# Editing an antibody against a DUF6922 protein

The target was a DUF6922 domain-containing protein from the Microgenomates group: MANKLPRRFAKYFWDVDPKKIDLVVNDDYVIKRMLDLSETSGIKWLLKRYGVAKIKQVLRHSRGIKRKTAWFWMNVLNLPKEEIKCLRTPYQSTPFGV

The starting antibody Fv had a heavy chain (HC) and a light chain (LC), each numbered sequentially: VH: QVQLQQWGAGLLKPSETLSLTCAVYGGSIRDNEWSWIRQPPGKGLEWIGEIDPGVGAYYNPSLKSRVTISVDTSKNQFSLKLSSVTAADTAVYYCARFGSGDGDGLDTNWGQGTLVTVSS VL: DVVMTQSPLSLPVTPGEPASISCRSSQSLLIVPGLSLLDWYLQKPGQSPQLLIYLGQDRASGVPDRFSGSGSGTDFTLKISRVEAEDVGVYYCMQSLNNRYTFGQGTKVEIK

Here is the predicted structure of the unmutated complex.
Amino acid sequence: MANKLPRRFAKYFWDVDPKKIDLVVNDDYVIKRMLDLSETSGIKWLLKRYGVAKIKQVLRHSRGIKRKTAWFWMNVLNLPKEEIKCLRTPYQSTPFGV
Amino acid sequence: QVQLQQWGAGLLKPSETLSLTCAVYGGSIRDNEWSWIRQPPGKGLEWIGEIDPGVGAYYNPSLKSRVTISVDTSKNQFSLKLSSVTAADTAVYYCARFGSGDGDGLDTNWGQGTLVTVSS
Amino acid sequence: DVVMTQSPLSLPVTPGEPASISCRSSQSLLIVPGLSLLDWYLQKPGQSPQLLIYLGQDRASGVPDRFSGSGSGTDFTLKISRVEAEDVGVYYCMQSLNNRYTFGQGTKVEIK
Repeated sequence: MANKLPRRFAKYFWDVDPKKIDLVVNDDYVIKRMLDLSETSGIKWLLKRYGVAKIKQVLRHSRGIKRKTAWFWMNVLNLPKEEIKCLRTPYQSTPFGV
Repeated sequence: QVQLQQWGAGLLKPSETLSLTCAVYGGSIRDNEWSWIRQPPGKGLEWIGEIDPGVGAYYNPSLKSRVTISVDTSKNQFSLKLSSVTAADTAVYYCARFGSGDGDGLDTNWGQGTLVTVSS
Repeated sequence: DVVMTQSPLSLPVTPGEPASISCRSSQSLLIVPGLSLLDWYLQKPGQSPQLLIYLGQDRASGVPDRFSGSGSGTDFTLKISRVEAEDVGVYYCMQSLNNRYTFGQGTKVEIK
């Protein structure tokens, strides 16, 4: 059960069968989606489940996070902008609005 | 279960370079951030820095000019070098992994500690 | 720089009695309502530090429920409801807000 997505968060994962999400194997995917779409209770769960260190790592390394989401969490977590891969120039090869 | 084992020379002369190594067992070094912390005898804990294998190292500003943390992924190890040591660098040095979640809550993993003494 | 200040620095206790340790940060550690990036560690004699509390209030894996954390933002408290002999050691608070961790000075808890 610890490796399964809580049912209350299934609404954020409309593009897959949420019962098939493995919280260990799919950690990057879950963290990105929850940072982008969830609210205080989802963020609280995320921090308890993965720890702040893992969440910082995902923010630093992961591609495909929306720029506004990365900026928001960079500021909330007080991270230097130069550490965040998706905010570095000339990283941008993604479509408009990301 | 991640476990950390550390080693290195425990006695140094002033101006030498402190060099410690930490081996990671029960997990991949690529999947975590790894820290070094020190504790002078009878005093509190001081964070030295950490390394994120995919990004790089981050250091305590008071030590930044003298410290290097690096990773050897082929050996599943990370290391600390602290240059130009003085008696003030005498401490127990720990490697650690901070905060990792599982089904039962967060935990941390620390090495056993290495006393490094800098002679006068 | 985030400065972490603990009080008291020395806390002699009698087994079975409660204990309380205070930690204050020089800036807010709050990230979302109800969650602050403040952890508590215990270093037992001759051992490496071990995590007790994270996010201000949540017990780490395997930590007994006699340990509790409270507070938010800048002011935090660790409580031990009934001190046991195995609880002796030095307690540290630590902030993890940015990419630099800062420890308090430590509170030495010992049996009197």

Every structure and outcome here was predicted, and none came from a measurement.

## The light chain loops and HC position 31

The first candidate, LC D58Y + LC N99R, was predicted to weaken binding greatly. In the starting design, LC Asp58 formed a salt bridge with target Lys48, while LC Asn99 lay against target Pro80 and hydrogen-bonded to Glu83. The candidate could not be placed reliably, so losing the salt bridge was only one possible cause. The starting design remained the template, the best design so far and the base for further edits.

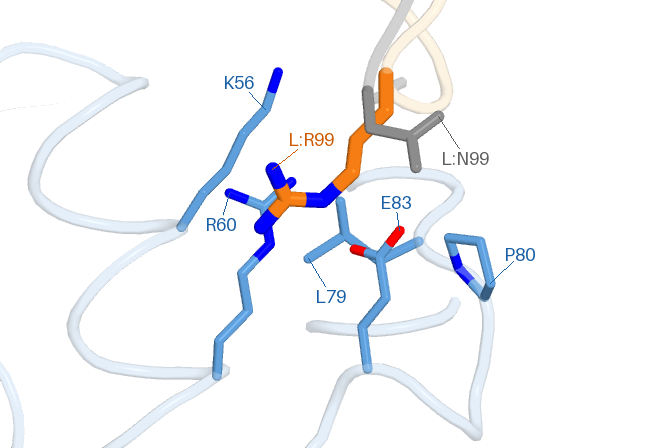
LC N99R overlaid on the template's pose near target Pro80 and Glu83, with the old side chain gray, the new one orange and target residues blue. In every panel, a dashed line is a polar contact in that particular model; only those that persist from model to model count as bonds in the text.

HC D31H + LC N98T was predicted to be harmless but no improvement, so the template stood. HC Asp31 had only grazed target Lys54 and Gln57, whereas histidine rested on Val24. LC Thr98 preserved the backbone hydrogen bond to target Lys56 and the contact with Asn78. Nearby, HC Asp52 gained a salt bridge to target Lys54 while HC Glu33 lost its own to Arg60, so gains and losses may have cancelled.

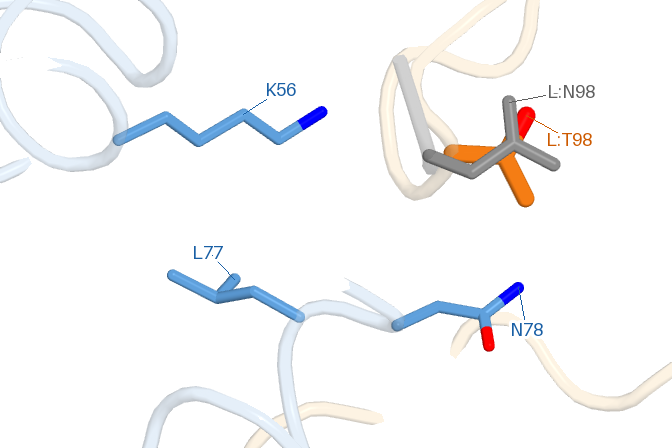
LC N98T beside target Lys56, Leu77 and Asn78.

With LC L35W + LC N98M, predicted binding was much weaker. LC Leu35 had leaned on target Lys44, and LC Asn98 had engaged target Lys56 and Asn78. No dependable model emerged. Tryptophan may have been too bulky, though the methionine could also have been responsible.

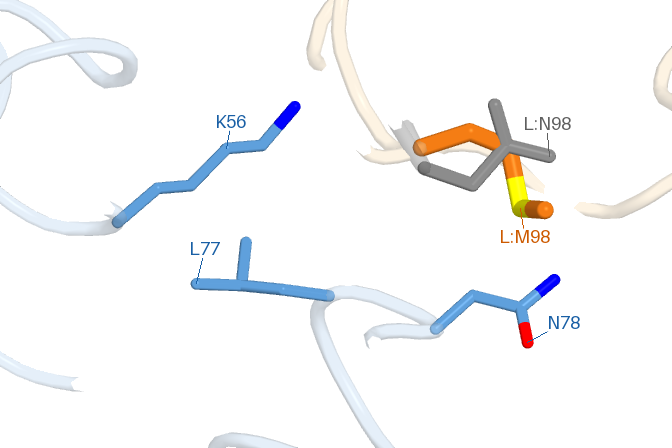
LC N98M with target Lys56, Leu77 and Asn78.

HC D31E + LC N98T was computed to be unfavorable, and its binding geometry was uncertain. The same threonine had been tolerated alongside HC His31, which pointed to the glutamate. The original aspartate had made only faint contact, and a longer acid may have carried its charge somewhere less welcoming.

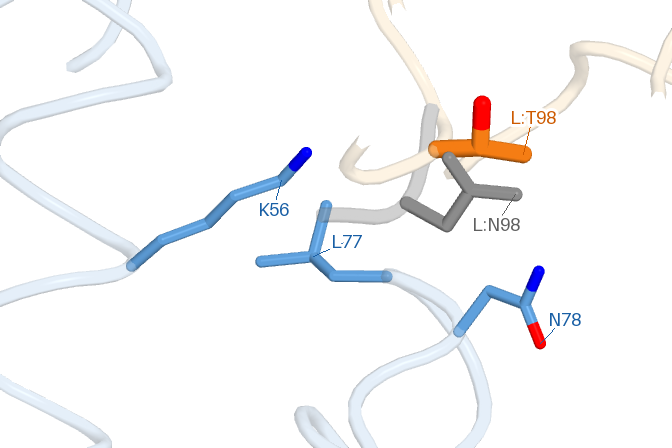
LC N98T next to target Lys56, Leu77 and Asn78.

HC D31R + HC G103S was predicted to strengthen binding. Unlike the aspartate, HC Arg31 formed a salt bridge with target Asp27 and hydrogen-bonded to the backbone of Val24, while its own backbone bonded to target Lys54. HC Ser103, like the glycine, only brushed the target. Arginine seemed the likelier contributor, since an acidic partner fitted the results for histidine and glutamate too, but it was not tested alone. Both edits entered the template.

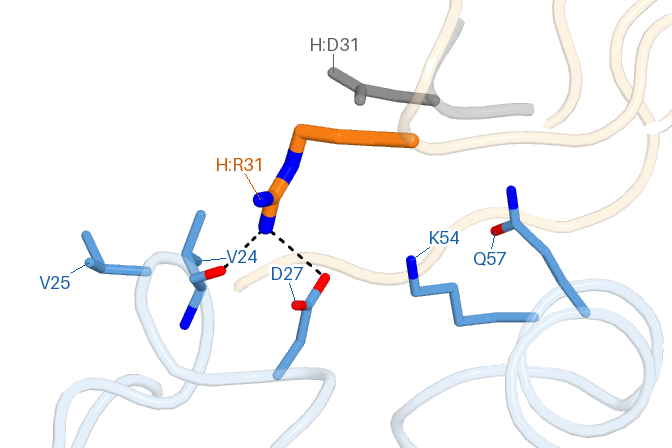
HC D31R among target Val24, Asp27, Lys54 and Gln57.

## The heavy chain loops and the surface around target Leu47 and Val52

Predicted binding was far weaker for HC S103Y + LC I31W. HC Ser103 had skimmed target Ala2, Asn3 and Arg49, and LC Ile31 had nestled against the hydrophobic target residues Leu47 and Val76. Either new ring could have crowded the interface, but there was no trustworthy structure to show it.

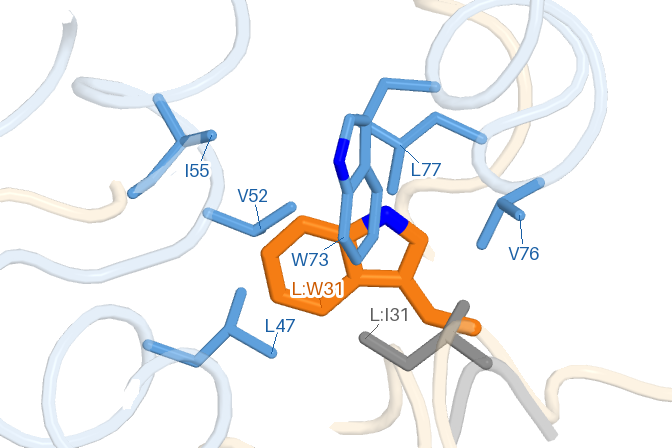
LC I31W superimposed on the template's pose, with target Leu47, Trp73, Val76 and Leu77.

HC E33W + HC G101L left predicted binding about the same and was not kept. HC Glu33 had contacted target Gln57 and paired with Arg60, while tryptophan lay on Ala53 and Lys54 instead. HC Leu101 retained the backbone hydrogen bond to target Arg49 and added contact with Tyr50. HC Glu50 and HC Asp52 also lost their salt bridges to target Arg60, so new packing apparently offset lost charge pairing.

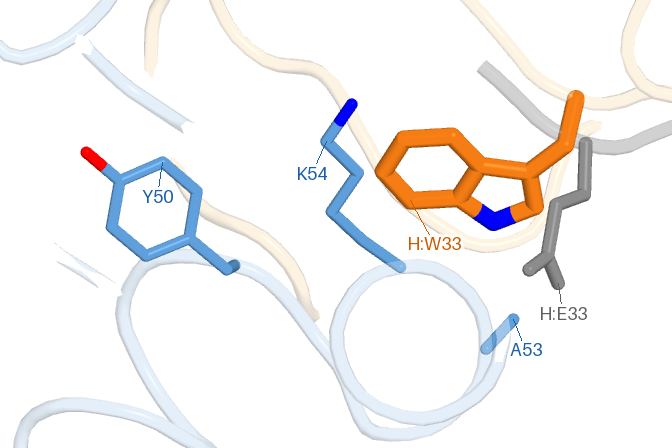
HC E33W near target Tyr50, Ala53 and Lys54, with the template laid onto the new pose.

The pair HC G99V + LC I31L was predicted to be very harmful, and no reliable complex was obtained. HC Gly99 had sat just within reach of target Tyr50 and Ala53, and LC Ile31 had contacted target Leu47 and Val76. Leucine is similarly hydrophobic but branches differently, and valine restricts a backbone that glycine leaves free. Either change might have spoiled the fit.

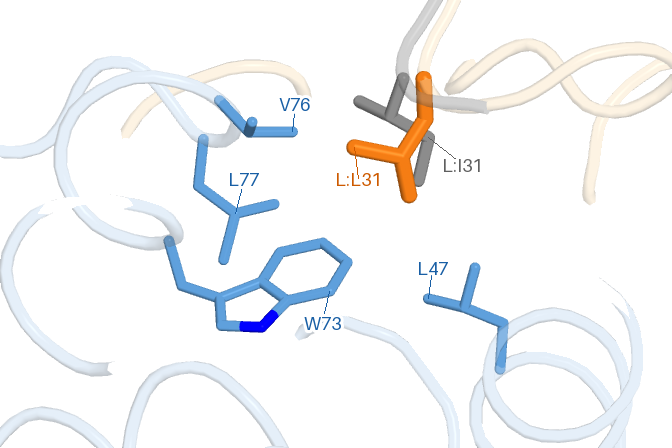
LC I31L with target Leu47, Trp73, Val76 and Leu77.

HC R31Y + HC G101W was computed to be strongly unfavorable. Tyrosine could not reproduce the salt bridge from HC Arg31 to target Asp27, and tryptophan added bulk where the HC Gly101 backbone had bonded to target Arg49. Leucine had been tolerated there, so glycine itself did not seem essential. The new contacts could not be established.

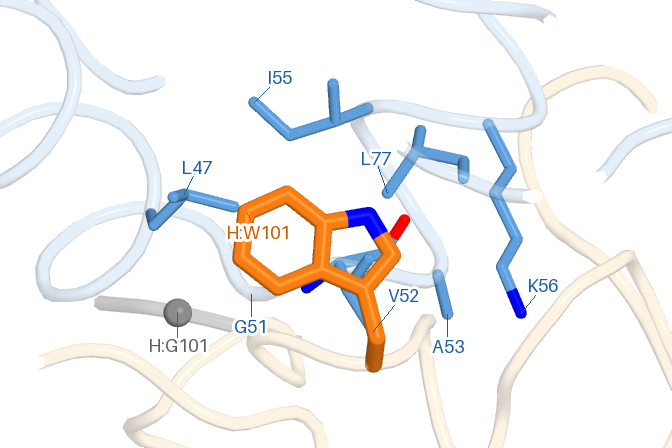
HC G101W overlaid on the template's pose, with target Gly51, Val52, Ala53 and Lys56.

LC L37H + LC L97I was predicted to weaken binding sharply. LC Leu37 had rested on target Val52, and LC Leu97 on target Leu77 and Asn78. The model was too uncertain to interpret, though a polar ring facing valine or altered branching at LC 97 could have disturbed the packing.

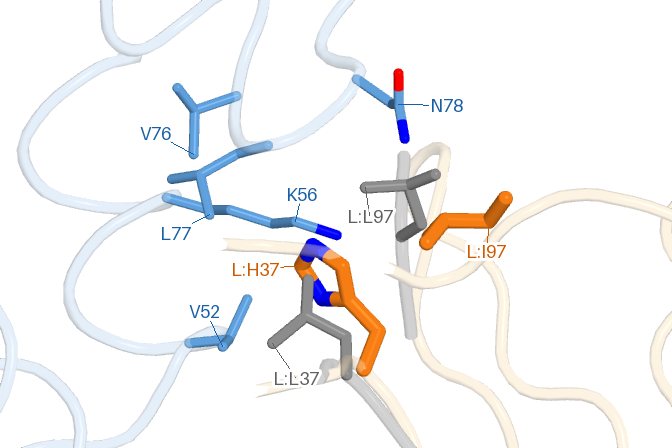
LC L37H + LC L97I near target Val52, Leu77 and Asn78.

For HC N32K + LC L37Y, predicted binding was much weaker, with no convincing placement on the target. HC Asn32 had made a backbone hydrogen bond to target Gln57. Both rings tried at LC 37 had now fared badly, suggesting that target Val52 suited an aliphatic partner, although each came with another edit.

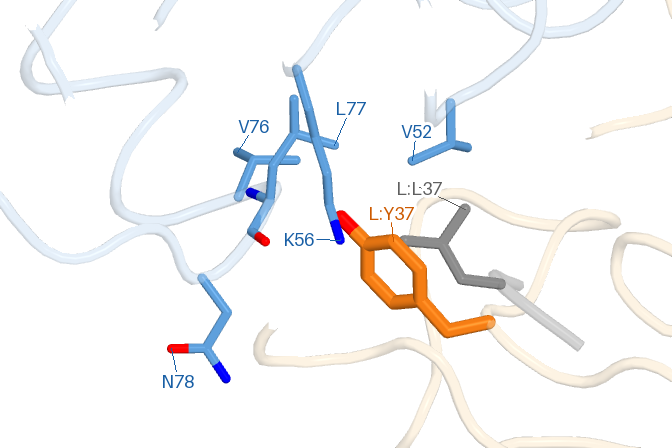
LC L37Y with target Val52, Lys56, Val76 and Leu77.

## Around target Arg49 and Leu77

HC D104P + LC N98Q was predicted to be very helpful. HC Asp104 had made no lasting contact, whereas proline settled against target Ala2 and Arg49. LC Gln98 did what asparagine had done, bonding through its backbone to target Lys56 and Leu77 and touching Asn78. Added packing and a stiffer loop made proline a plausible explanation, but the two effects were not separated. Both edits joined the template.

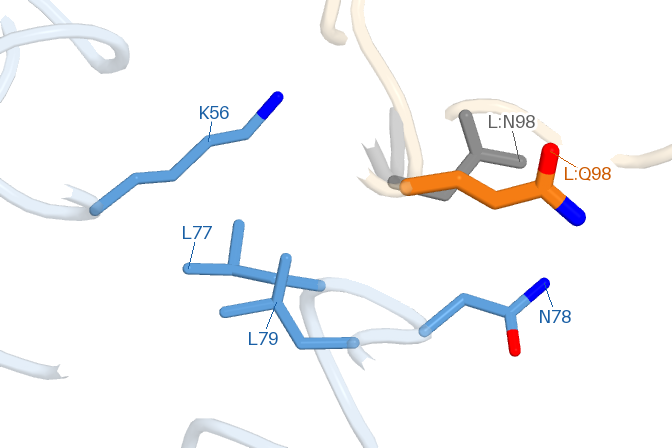
LC N98Q beside target Lys56, Leu77, Asn78 and Leu79.

HC F98I + LC I31F was computed to be highly unfavorable and gave no credible complex. HC Phe98 had scarcely reached target Ala53, though it may have supported its own loop. LC Ile31 had now been replaced in three poor candidates, hinting that target Leu47 and Val76 favored its particular shape.

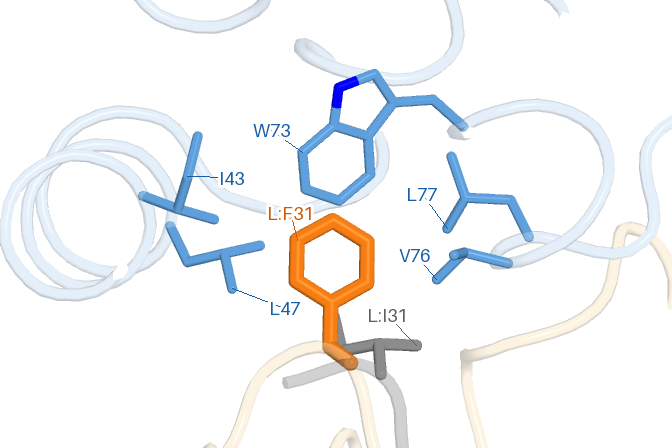
LC I31F among target Ile43, Leu47, Trp73 and Val76.

## Around target Arg60, His61 and Glu83

With HC E33V + HC G54Y, predicted binding was stronger. HC Val33 kept the contact with target Gln57 but gave up glutamate's salt bridge to Arg60. HC Tyr54 lay against target His61, which glycine had hardly reached, while HC Asp52 let go of that histidine. A close approach between the positive charges of HC Arg31 and target Lys54 also disappeared. Aromatic packing and reduced repulsion may have outweighed the losses, and both edits were carried forward.

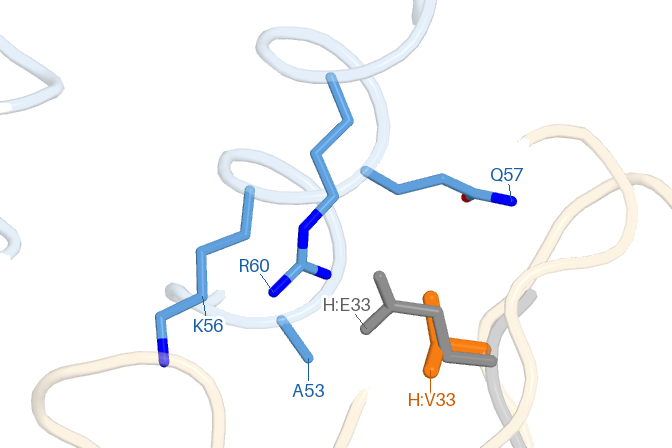
HC E33V with target Ala53, Lys56, Gln57 and Arg60.

HC V55G + LC N99D was predicted to be harmful. Glycine removed the contact between HC Val55 and target Arg60. LC Asp99 gained salt bridges to target Lys56 and Arg60, but put a negative charge near Glu83, to which asparagine had hydrogen-bonded. The new ion pairs apparently did not make up for that repulsion and the lost packing.

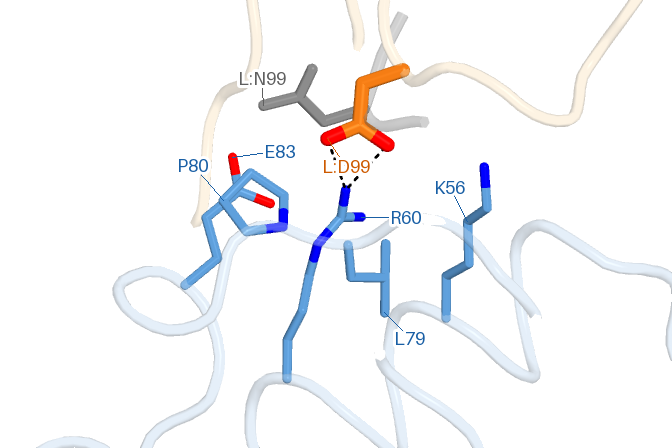
LC N99D among target Lys56, Arg60, Pro80 and Glu83.

HC Y58I + LC L35I was computed to be roughly neutral and was not adopted. HC Tyr58 had lain across target Arg60 and Glu83, which isoleucine only brushed. LC Ile35 kept leucine's contacts with target Lys44 and Leu47 but lost Lys48. The contacts did not explain why these losses cost so little.

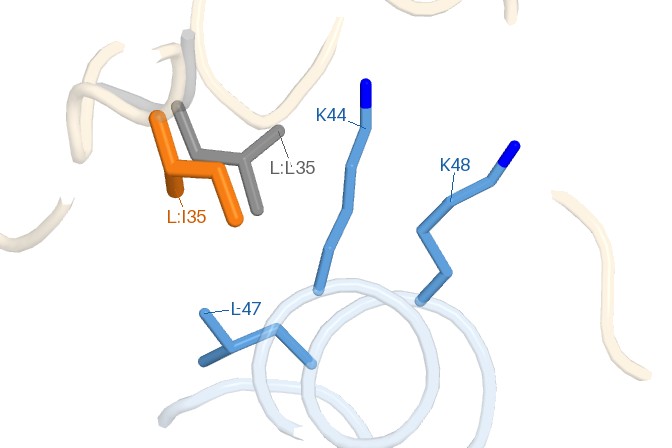
LC L35I beside target Lys44, Leu47 and Lys48.

## Around target Asp27, Lys48 and Tyr50

Predicted binding hardly moved with HC G101S + LC D58E, so the template stayed. HC Ser101 kept glycine's backbone bond to target Arg49, added a hydrogen bond to Asp27 and touched Tyr50. LC Glu58 preserved aspartate's salt bridge to target Lys48. The new hydrogen bond may only have repaid the cost of displacing water.

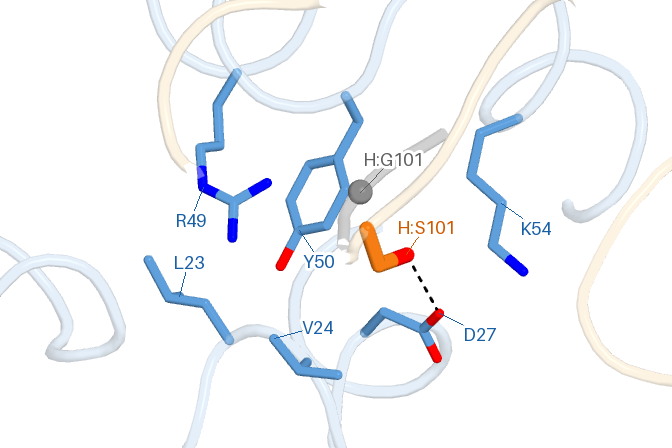
HC G101S near target Asp27, Arg49 and Tyr50.

HC G101S + LC L35I was predicted to be harmless, without a gain, and was not kept. HC Ser101 again reached target Asp27 and Tyr50, and LC Ile35 exchanged target Lys48 for Ile43. HC Arg31 gained contacts with target Val24 and Val25 but lost its bond to Lys54, while HC Val33 and HC Tyr54 came away from target Gln57 and His61. These shifts may have balanced out.

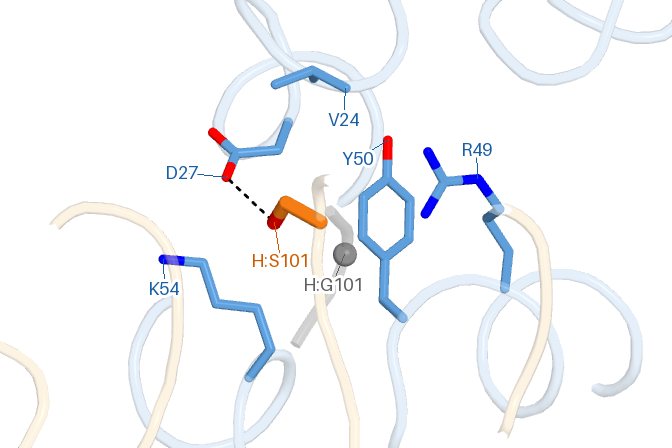
HC G101S with target Val24, Asp27, Arg49, Tyr50 and Lys54.

## The whole interface

The best design combined HC D31R + HC E33V + HC G54Y + HC G103S + HC D104P + LC N98Q. Its interface was modelled with confidence, and its predicted binding was far stronger than that of the starting design.

Its sequence was: VH: QVQLQQWGAGLLKPSETLSLTCAVYGGSIRRNVWSWIRQPPGKGLEWIGEIDPYVGAYYNPSLKSRVTISVDTSKNQFSLKLSSVTAADTAVYYCARFGSGDSPGLDTNWGQGTLVTVSS VL: DVVMTQSPLSLPVTPGEPASISCRSSQSLLIVPGLSLLDWYLQKPGQSPQLLIYLGQDRASGVPDRFSGSGSGTDFTLKISRVEAEDVGVYYCMQSLQNRYTFGQGTKVEIK

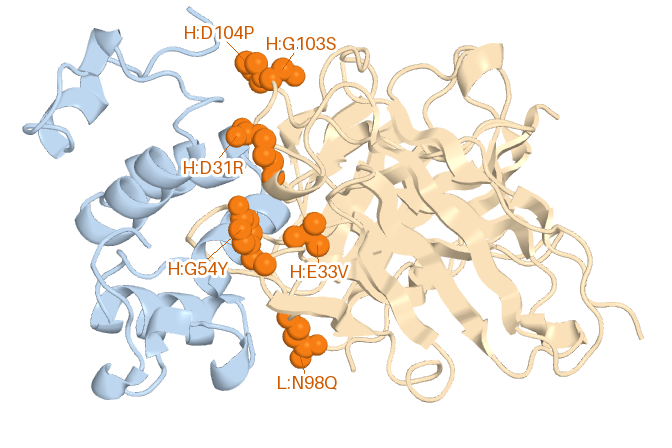
The final complex, with the target pale blue, the binder pale orange and side chains that differ from the start as orange spheres.

On the heavy chain, the predictions favored arginine at HC 31 facing target Asp27, proline at HC 104 against target Ala2 and Arg49, and an aromatic ring at HC 54 on target His61, together with a small hydrophobic residue at HC 33. These edits arrived in pairs, so their individual contributions remained inferences.

On the light chain, they favored keeping the aliphatic contacts: LC Ile31 on target Leu47 and Val76, LC Leu37 on target Val52, and LC Leu97 on target Leu77. An acid of either length suited LC 58 opposite target Lys48, and a neutral amide suited LC 99 beside target Glu83. LC 98 bonded through its backbone and accepted asparagine, threonine or glutamine.

The changes to avoid, each seen only alongside another edit, were rings at LC 31, 35 or 37, a charge at LC 99, loss of the acid at LC 58, and glutamate at HC 31. Even swaps between leucine and isoleucine appeared in poor candidates at LC 31 and 97, though LC 35 tolerated one. Overall, the predictions favored preserving the light chain's close fit while giving loosely engaged heavy chain positions a side chain suited to the target surface beside them.